The nanobody covered a surface of the AMP-binding protein from Rhodobacterales where a helix lies beside an exposed strand, with nonpolar side chains between them and charged ones around the rim. All the structures and effects described here are computed predictions, and none was tested experimentally.

Target sequence: MAAQALAQDPDALALIDLTGAERRDISYGDLAEMVDGLARYLLTRIQPGDRVGVLLSQSPWCAAAHLAIWKLGAISVPLFKLFKRDALASRAGDAGVSFVLTDPEGAELLGDLAEAVMVDQGSLPG

Starting nanobody: QVQLQESGGGLVQPGGSLRLSCAASGDISNYSDFGWYRQSPGKQRELVATILSNGFSFHVYSVKGRFTISRENAKNAWYLQMNSLKPEDTGVYYCHAYSRRGEDSWGQGTQVTVSS

Predicted complex (target, then binder):
Amino acid sequence: MAAQALAQDPDALALIDLTGAERRDISYGDLAEMVDGLARYLLTRIQPGDRVGVLLSQSPWCAAAHLAIWKLGAISVPLFKLFKRDALASRAGDAGVSFVLTDPEGAELLGDLAEAVMVDQGSLPG
Amino acid sequence: QVQLQESGGGLVQPGGSLRLSCAASGDISNYSDFGWYRQSPGKQRELVATILSNGFSFHVYSVKGRFTISRENAKNAWYLQMNSLKPEDTGVYYCHAYSRRGEDSWGQGTQVTVSS
Repeated sequence: MAAQALAQDPDALALIDLTGAERRDISYGDLAEMVDGLARYLLTRIQPGDRVGVLLSQSPWCAAAHLAIWKLGAISVPLFKLFKRDALASRAGDAGVSFVLTDPEGAELLGDLAEAVMVDQGSLPG
Repeated sequence: QVQLQESGGGLVQPGGSLRLSCAASGDISNYSDFGWYRQSPGKQRELVATILSNGFSFHVYSVKGRFTISRENAKNAWYLQMNSLKPEDTGVYYCHAYSRRGEDSWGQGTQVTVSS
């Protein structure tokens, strides 16, 4: 998906992020770097076939998280911030989730339920 | 290969703050990941935070909201702001860069000690 588009035009618009105060255009090259960077970290934590929870708001990182998990041959398990903590524990347990990708809001909700990495948008590229 | 040099480590009381700096000598335009790792006594080196060339970043859960990575494009430098430091944050902190050619570059490390 992202790799095929990157081969054609890495500067082409892939996503428009409207979640912050300002519009943020994300190219296919940007997305590929996010996917690859996260996948490099995940290689140290997960194995093919592992189930990885995704507790993220709609955002560029949400897209990149699913793609990174899939790139490594793992299974993404969407988790929803509308769930209370007990429901999150039950959903993650039933799905066999071993690791969670989340953001600061999701991290508050998650507490100590699972090992996690917290993603952040940071500054826009110059 | 670029050479990386950390600074800003030291001894600090619990609840205190430190700002780590990584300076890179050489051309970093072909690098995609800029990061900080730490190694506590008796443990393996672990990721703390990574900032990508496009400004997006991720942090390990254990530092949730206390540490912020940032990058200064004009100075070939990136930083780790560490707030609300705890004794378990004690360790040697290494800056890291990853090239698009698949090569890792590491600093020599700076000691951070959080002790009452």

Numbering runs sequentially along each chain, not by an antibody scheme. Every swap was made in the binder, on the best design so far, here called the parent sequence.

The first candidate combined Phe56Leu, Ser57Arg and His59Tyr in CDR2. Phe56 had nestled among target residues including Ile26, Met34 and Trp61, while the backbones of Ser57 and His59 paired with target Asp120 and Met118. Under these swaps, predicted affinity moved sharply downward. The complex could not be modelled reliably, so no contacts explained the loss.

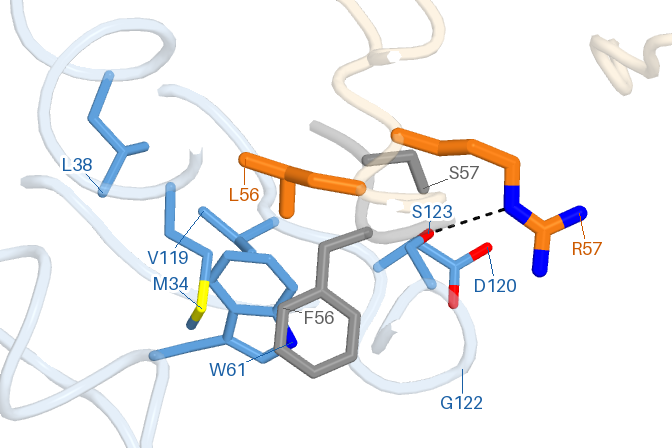
Phe56Leu and Ser57Arg near target Met34, Trp61 and Asp120, with old side chains gray, new ones orange and target residues blue. In every panel, a dashed line is a polar contact in that particular model; the text goes by what most predictions agree on, which may be fewer bonds.

Next came Phe56Val, Phe58Met and Tyr98Leu. Beside the Phe56 pocket, binder Phe58 had rested among target Gly37, Leu38, Tyr41, Trp61, Val117 and Val119, and Tyr98 of CDR3 against target Arg40. The set was predicted to be very unfavorable for binding. No convincing placement emerged; removing these rings may have left the interface underfilled.

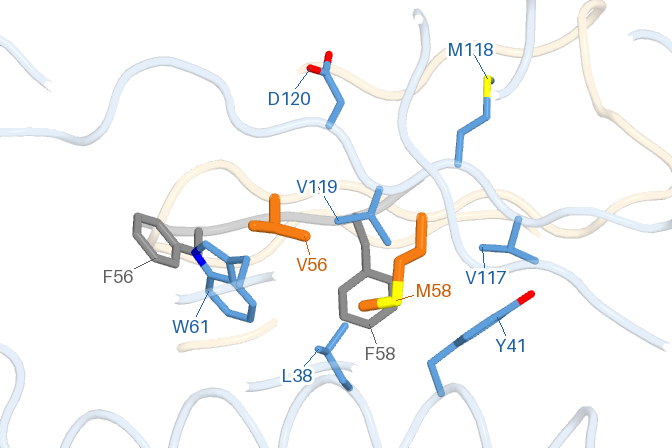
Phe58Met and Phe56Val near target Leu38, Tyr41, Trp61 and Val119.

Asp33Arg reversed a CDR1 charge that had paired with target Arg40, and Gly55Ser altered a CDR2 residue grazing the target's Gln121–Ser123 loop. With both, the modelled binder held the target less firmly. Arg33 bridged to target Glu33 and Asp36, and Ser55 bonded to target Ser123's backbone. However, binder Ser53 and Arg100 lost their bonds to target Glu33, suggesting that new interactions displaced useful ones.

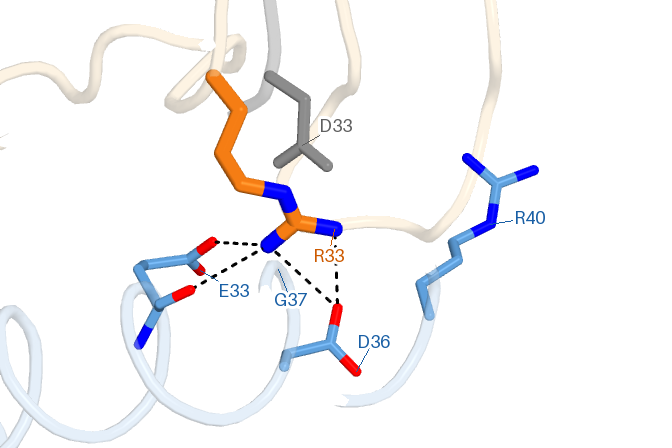
Asp33Arg near target Glu33, Asp36 and Arg40.

Gly55Met and Tyr98Gln replaced the same glycine and the ring lying on target Arg40. The model suggested that they left affinity far lower than before. Met55 reached target Asp30, but Gln98 only brushed Arg40, and binder Leu52 came off target Met34. Lost packing or a disturbed CDR2 turn could have been responsible.

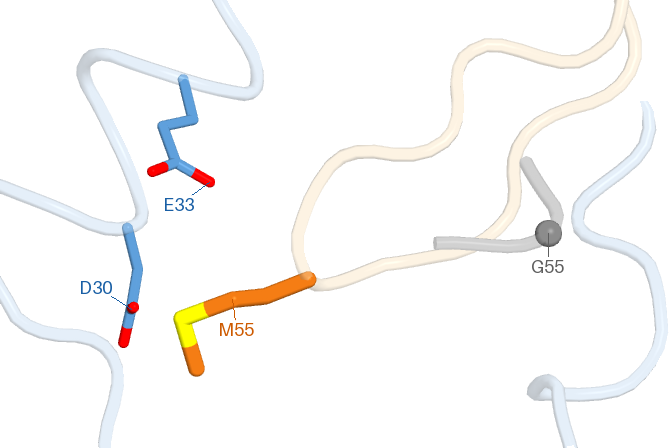
Gly55Met near target Asp30 and Glu33, with the old binder superimposed on the new pose.

Leu52Val, Asn54Asp and Phe58Gln changed CDR2 residues that had touched, respectively, target Met34, the backbone of target Asp30 and the nonpolar groove. Predicted binding with these swaps worsened greatly. The binder found no dependable pose. Plausibly, glutamine suited the oily groove poorly, or the new aspartate was repelled by target Asp30.

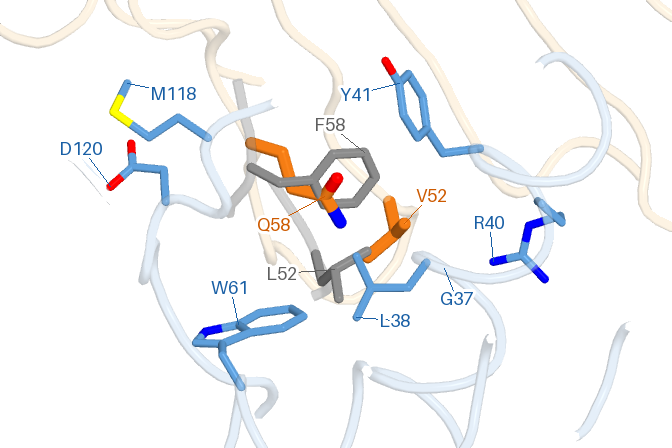
Phe58Gln and Leu52Val near target Gly37, Leu38, Tyr41 and Trp61.

Another candidate paired Asn54Arg, at that Asp30 contact, with Ser57His, where the serine's backbone had bonded to target Trp61 and Asp120. Binding-wise, the variant was predicted to be essentially unchanged, and the parent sequence stayed. Arg54 gained a salt bridge to target Asp30 and a hydrogen bond to target Ser27, whereas His57 lost the backbone bonds. Gains and losses may have cancelled.

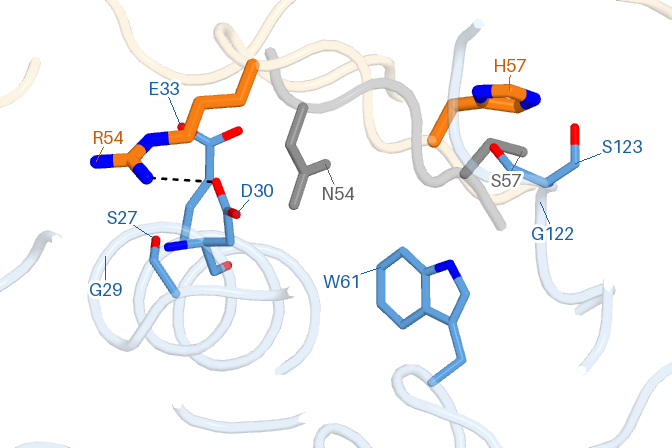
Asn54Arg and Ser57His near target Ser27, Asp30, Glu33 and Trp61.

Phe56Trp, Phe58Tyr and Tyr98His exchanged ring for ring in the pocket, in the groove and against target Arg40. Under these swaps, computed affinity fell steeply. Trp56 lacked the contact with target Ile26, and Tyr58 bonded to target Gly37's backbone but lost Tyr41 and Val117. Although His98 added a bond to target Arg40, the new bonds apparently could not replace a snug fit.

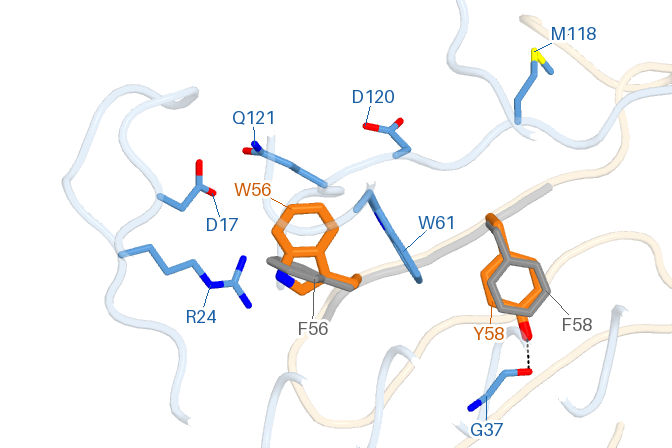
Phe56Trp and Phe58Tyr near target Arg24, Gly37 and Trp61.

Ser57Pro and Tyr98Phe altered the backbone partner of target Asp120 and the ring on target Arg40. The pair was computed to be strongly unfavorable for binding. There was no trustworthy pose to inspect, but proline has no amide hydrogen and restricts the backbone, so it may have disrupted strand pairing.

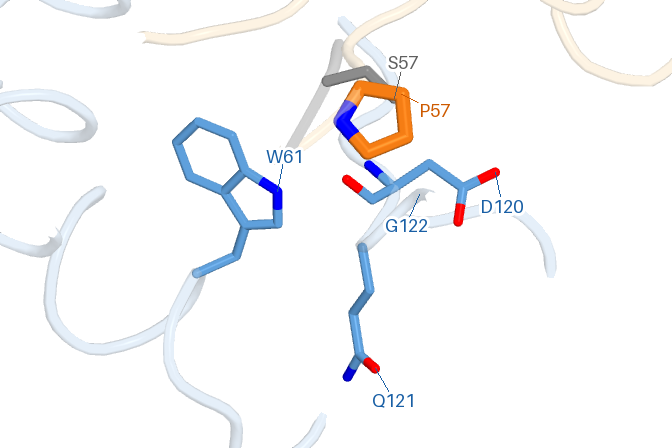
Ser57Pro near target Trp61 and Asp120, with the variant superimposed on the earlier design's pose.

Ser32Tyr, Ser57Ile and Tyr98Arg revisited those sites and added CDR1's Ser32, which had hydrogen-bonded to target Arg40. With them, the binder was expected to hold the target much less firmly. Tyr32 and Arg98 both engaged target Asp36, and Ile57 kept its pairing with target Asp120. Arg98 also put positive charge beside target Arg40, a likely penalty.

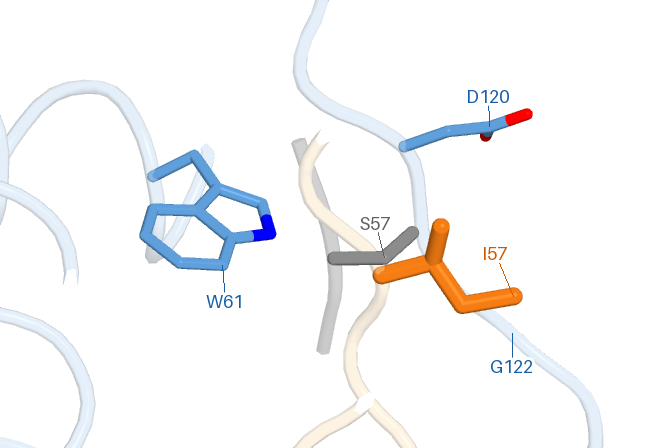
Ser57Ile near target Trp61, Asp120 and Gly122.

Asp33Gln, Phe56Tyr and His59Trp changed the salt-bridge partner of target Arg40, the pocket ring and the backbone partner of target Met118. The model suggested that they left affinity higher than before, and this became the parent sequence. Tyr56 kept most of the packing and hydrogen-bonded to target Asp17, while Trp59 lay against target Met118 and Asp120. Gln33 bonded to target Asp36, and binder Asp104 took over the bridge to Arg40. A hydroxyl reaching a nearby acid was an appealing explanation, though the swaps were not separated.

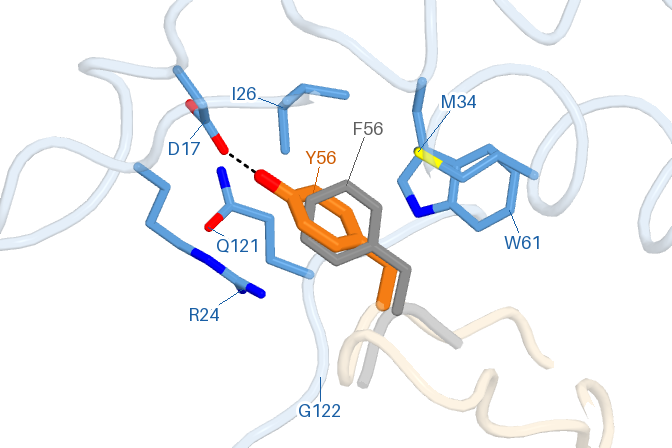
Phe56Tyr near target Asp17, Ile26, Met34 and Trp61.

On this background, Gly55Arg and Ser57Glu replaced the glycine skimming the target's loop and the serine bonded to target Trp61 and Asp120. Modelled binding with them worsened markedly. Arg55 made only glancing contact, and Glu57 kept the Asp120 bond but lost that to Trp61. A carboxylate so near target Asp120 may have been costly.

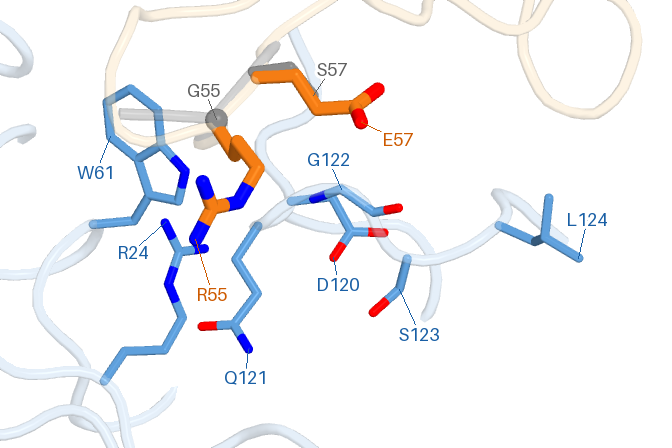
Ser57Glu and Gly55Arg near target Arg24, Asp120 and Gly122.

Tyr56Val replaced the ring bonded to target Asp17, and Arg100Glu reversed the CDR3 charge paired with target Glu33. Binding-wise, this variant was severely impaired in the prediction. Its placement was uncertain, but an underfilled pocket and acid facing acid were both plausible causes.

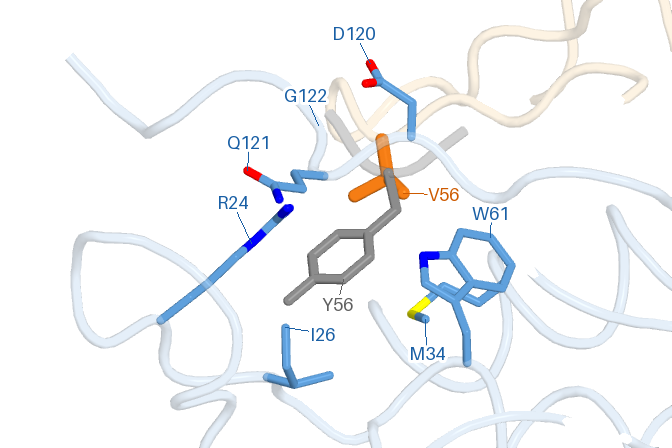
Tyr56Val near target Arg24, Ile26, Met34 and Trp61.

Gln33Glu and Ser53Ala changed residues that had hydrogen-bonded to target Asp36 and Glu33, respectively. Under these swaps, predicted affinity moved upward, and both were carried forward. The binder's new Glu33 bridged to target Arg40 in place of binder Asp104, and binder Tyr98 gained a hydrogen bond to the same arginine. Ala53 scarcely reached the target, so better engagement of Arg40 may have outweighed the lost bonds.

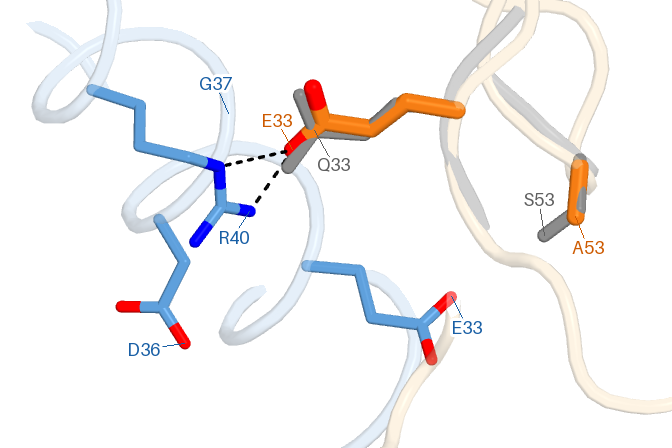
Gln33Glu and Ser53Ala near target Glu33, Asp36 and Arg40.

Ser57Asn came with Trp59His. The serine's backbone had bonded to target Trp61 and Asp120, and the tryptophan had covered target Pro104 and Met118 through Asp120. The pair was predicted to be favorable for binding and entered the parent sequence. Both residues kept their strand pairing, His59 still touched target Met118, and binder Val60 met target Tyr41. With the Trp61 bond and some packing gone, the contacts did not readily explain the gain.

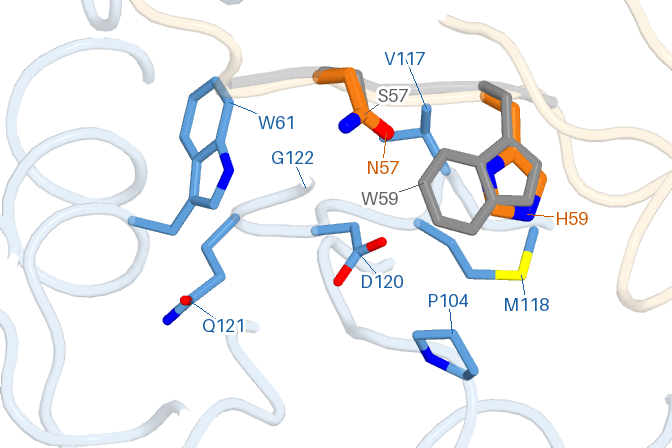
Trp59His and Ser57Asn near target Trp61, Pro104, Met118 and Asp120.

Tyr56Phe and Asn57Ile removed the hydroxyl bonded to target Asp17 and changed the residue paired with target Asp120. With them, the modelled binder held the target far less firmly. Phe56 still filled the pocket and Ile57 made backbone bonds to target Trp61 and Asp120, but binder Phe58 and Val60 lost target Val117 and Tyr41, respectively. The missing Asp17 bond or a branched side chain at 57 could have contributed.

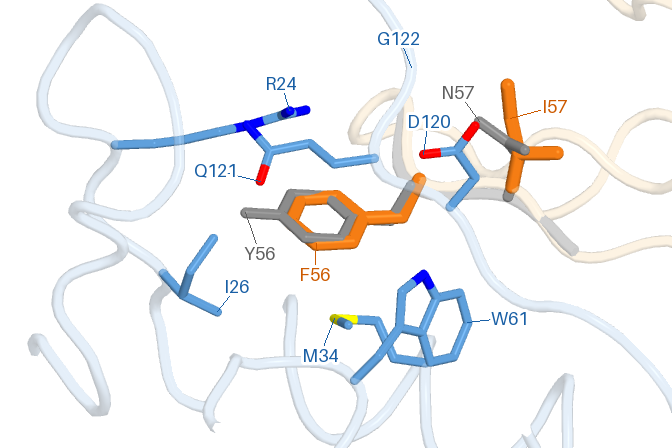
Tyr56Phe and Asn57Ile near target Met34, Trp61 and Asp120.

The best design was therefore the one produced by Ser57Asn and Trp59His. It differed from the start by Asp33Glu, Ser53Ala, Phe56Tyr and Ser57Asn, with His59 restored, and was predicted to bind far better, in a confidently modelled complex.

Final nanobody: QVQLQESGGGLVQPGGSLRLSCAASGDISNYSEFGWYRQSPGKQRELVATILANGYNFHVYSVKGRFTISRENAKNAWYLQMNSLKPEDTGVYYCHAYSRRGEDSWGQGTQVTVSS

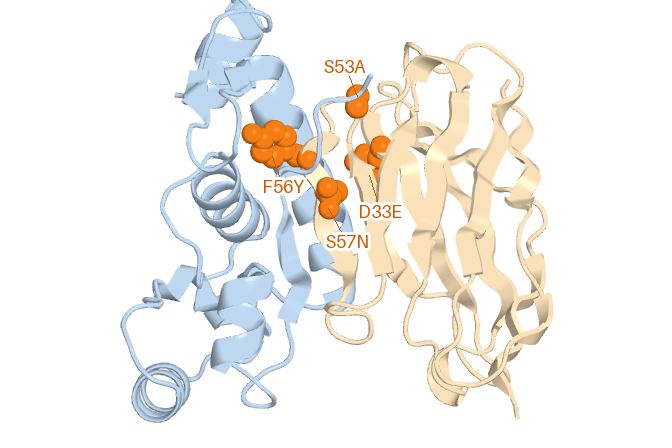
The whole final complex, with the target pale blue, the binder pale orange and side chains that differ from the start as orange spheres.

For this target, the predictions favored an interface carried by CDR2 and the adjoining framework: Tyr56 filling the pocket and reaching target Asp17, Phe58 in the nonpolar groove, and the backbones of binder positions 57, 59 and 61 paired with the target's strand. They preferred a small, neutral, polar residue at 57, with Asn57 alongside His59 faring best. At the rim, they favored binder Glu33 and Tyr98 around target Arg40, and binder Arg100 opposite target Glu33.

They disfavored candidates that shrank or further enlarged the rings at 56 and 58, replaced Gly55 or Tyr98, put proline, isoleucine or a charged residue at 57, or brought like charges together. Because every candidate combined swaps, these preferences for individual positions remain inferences.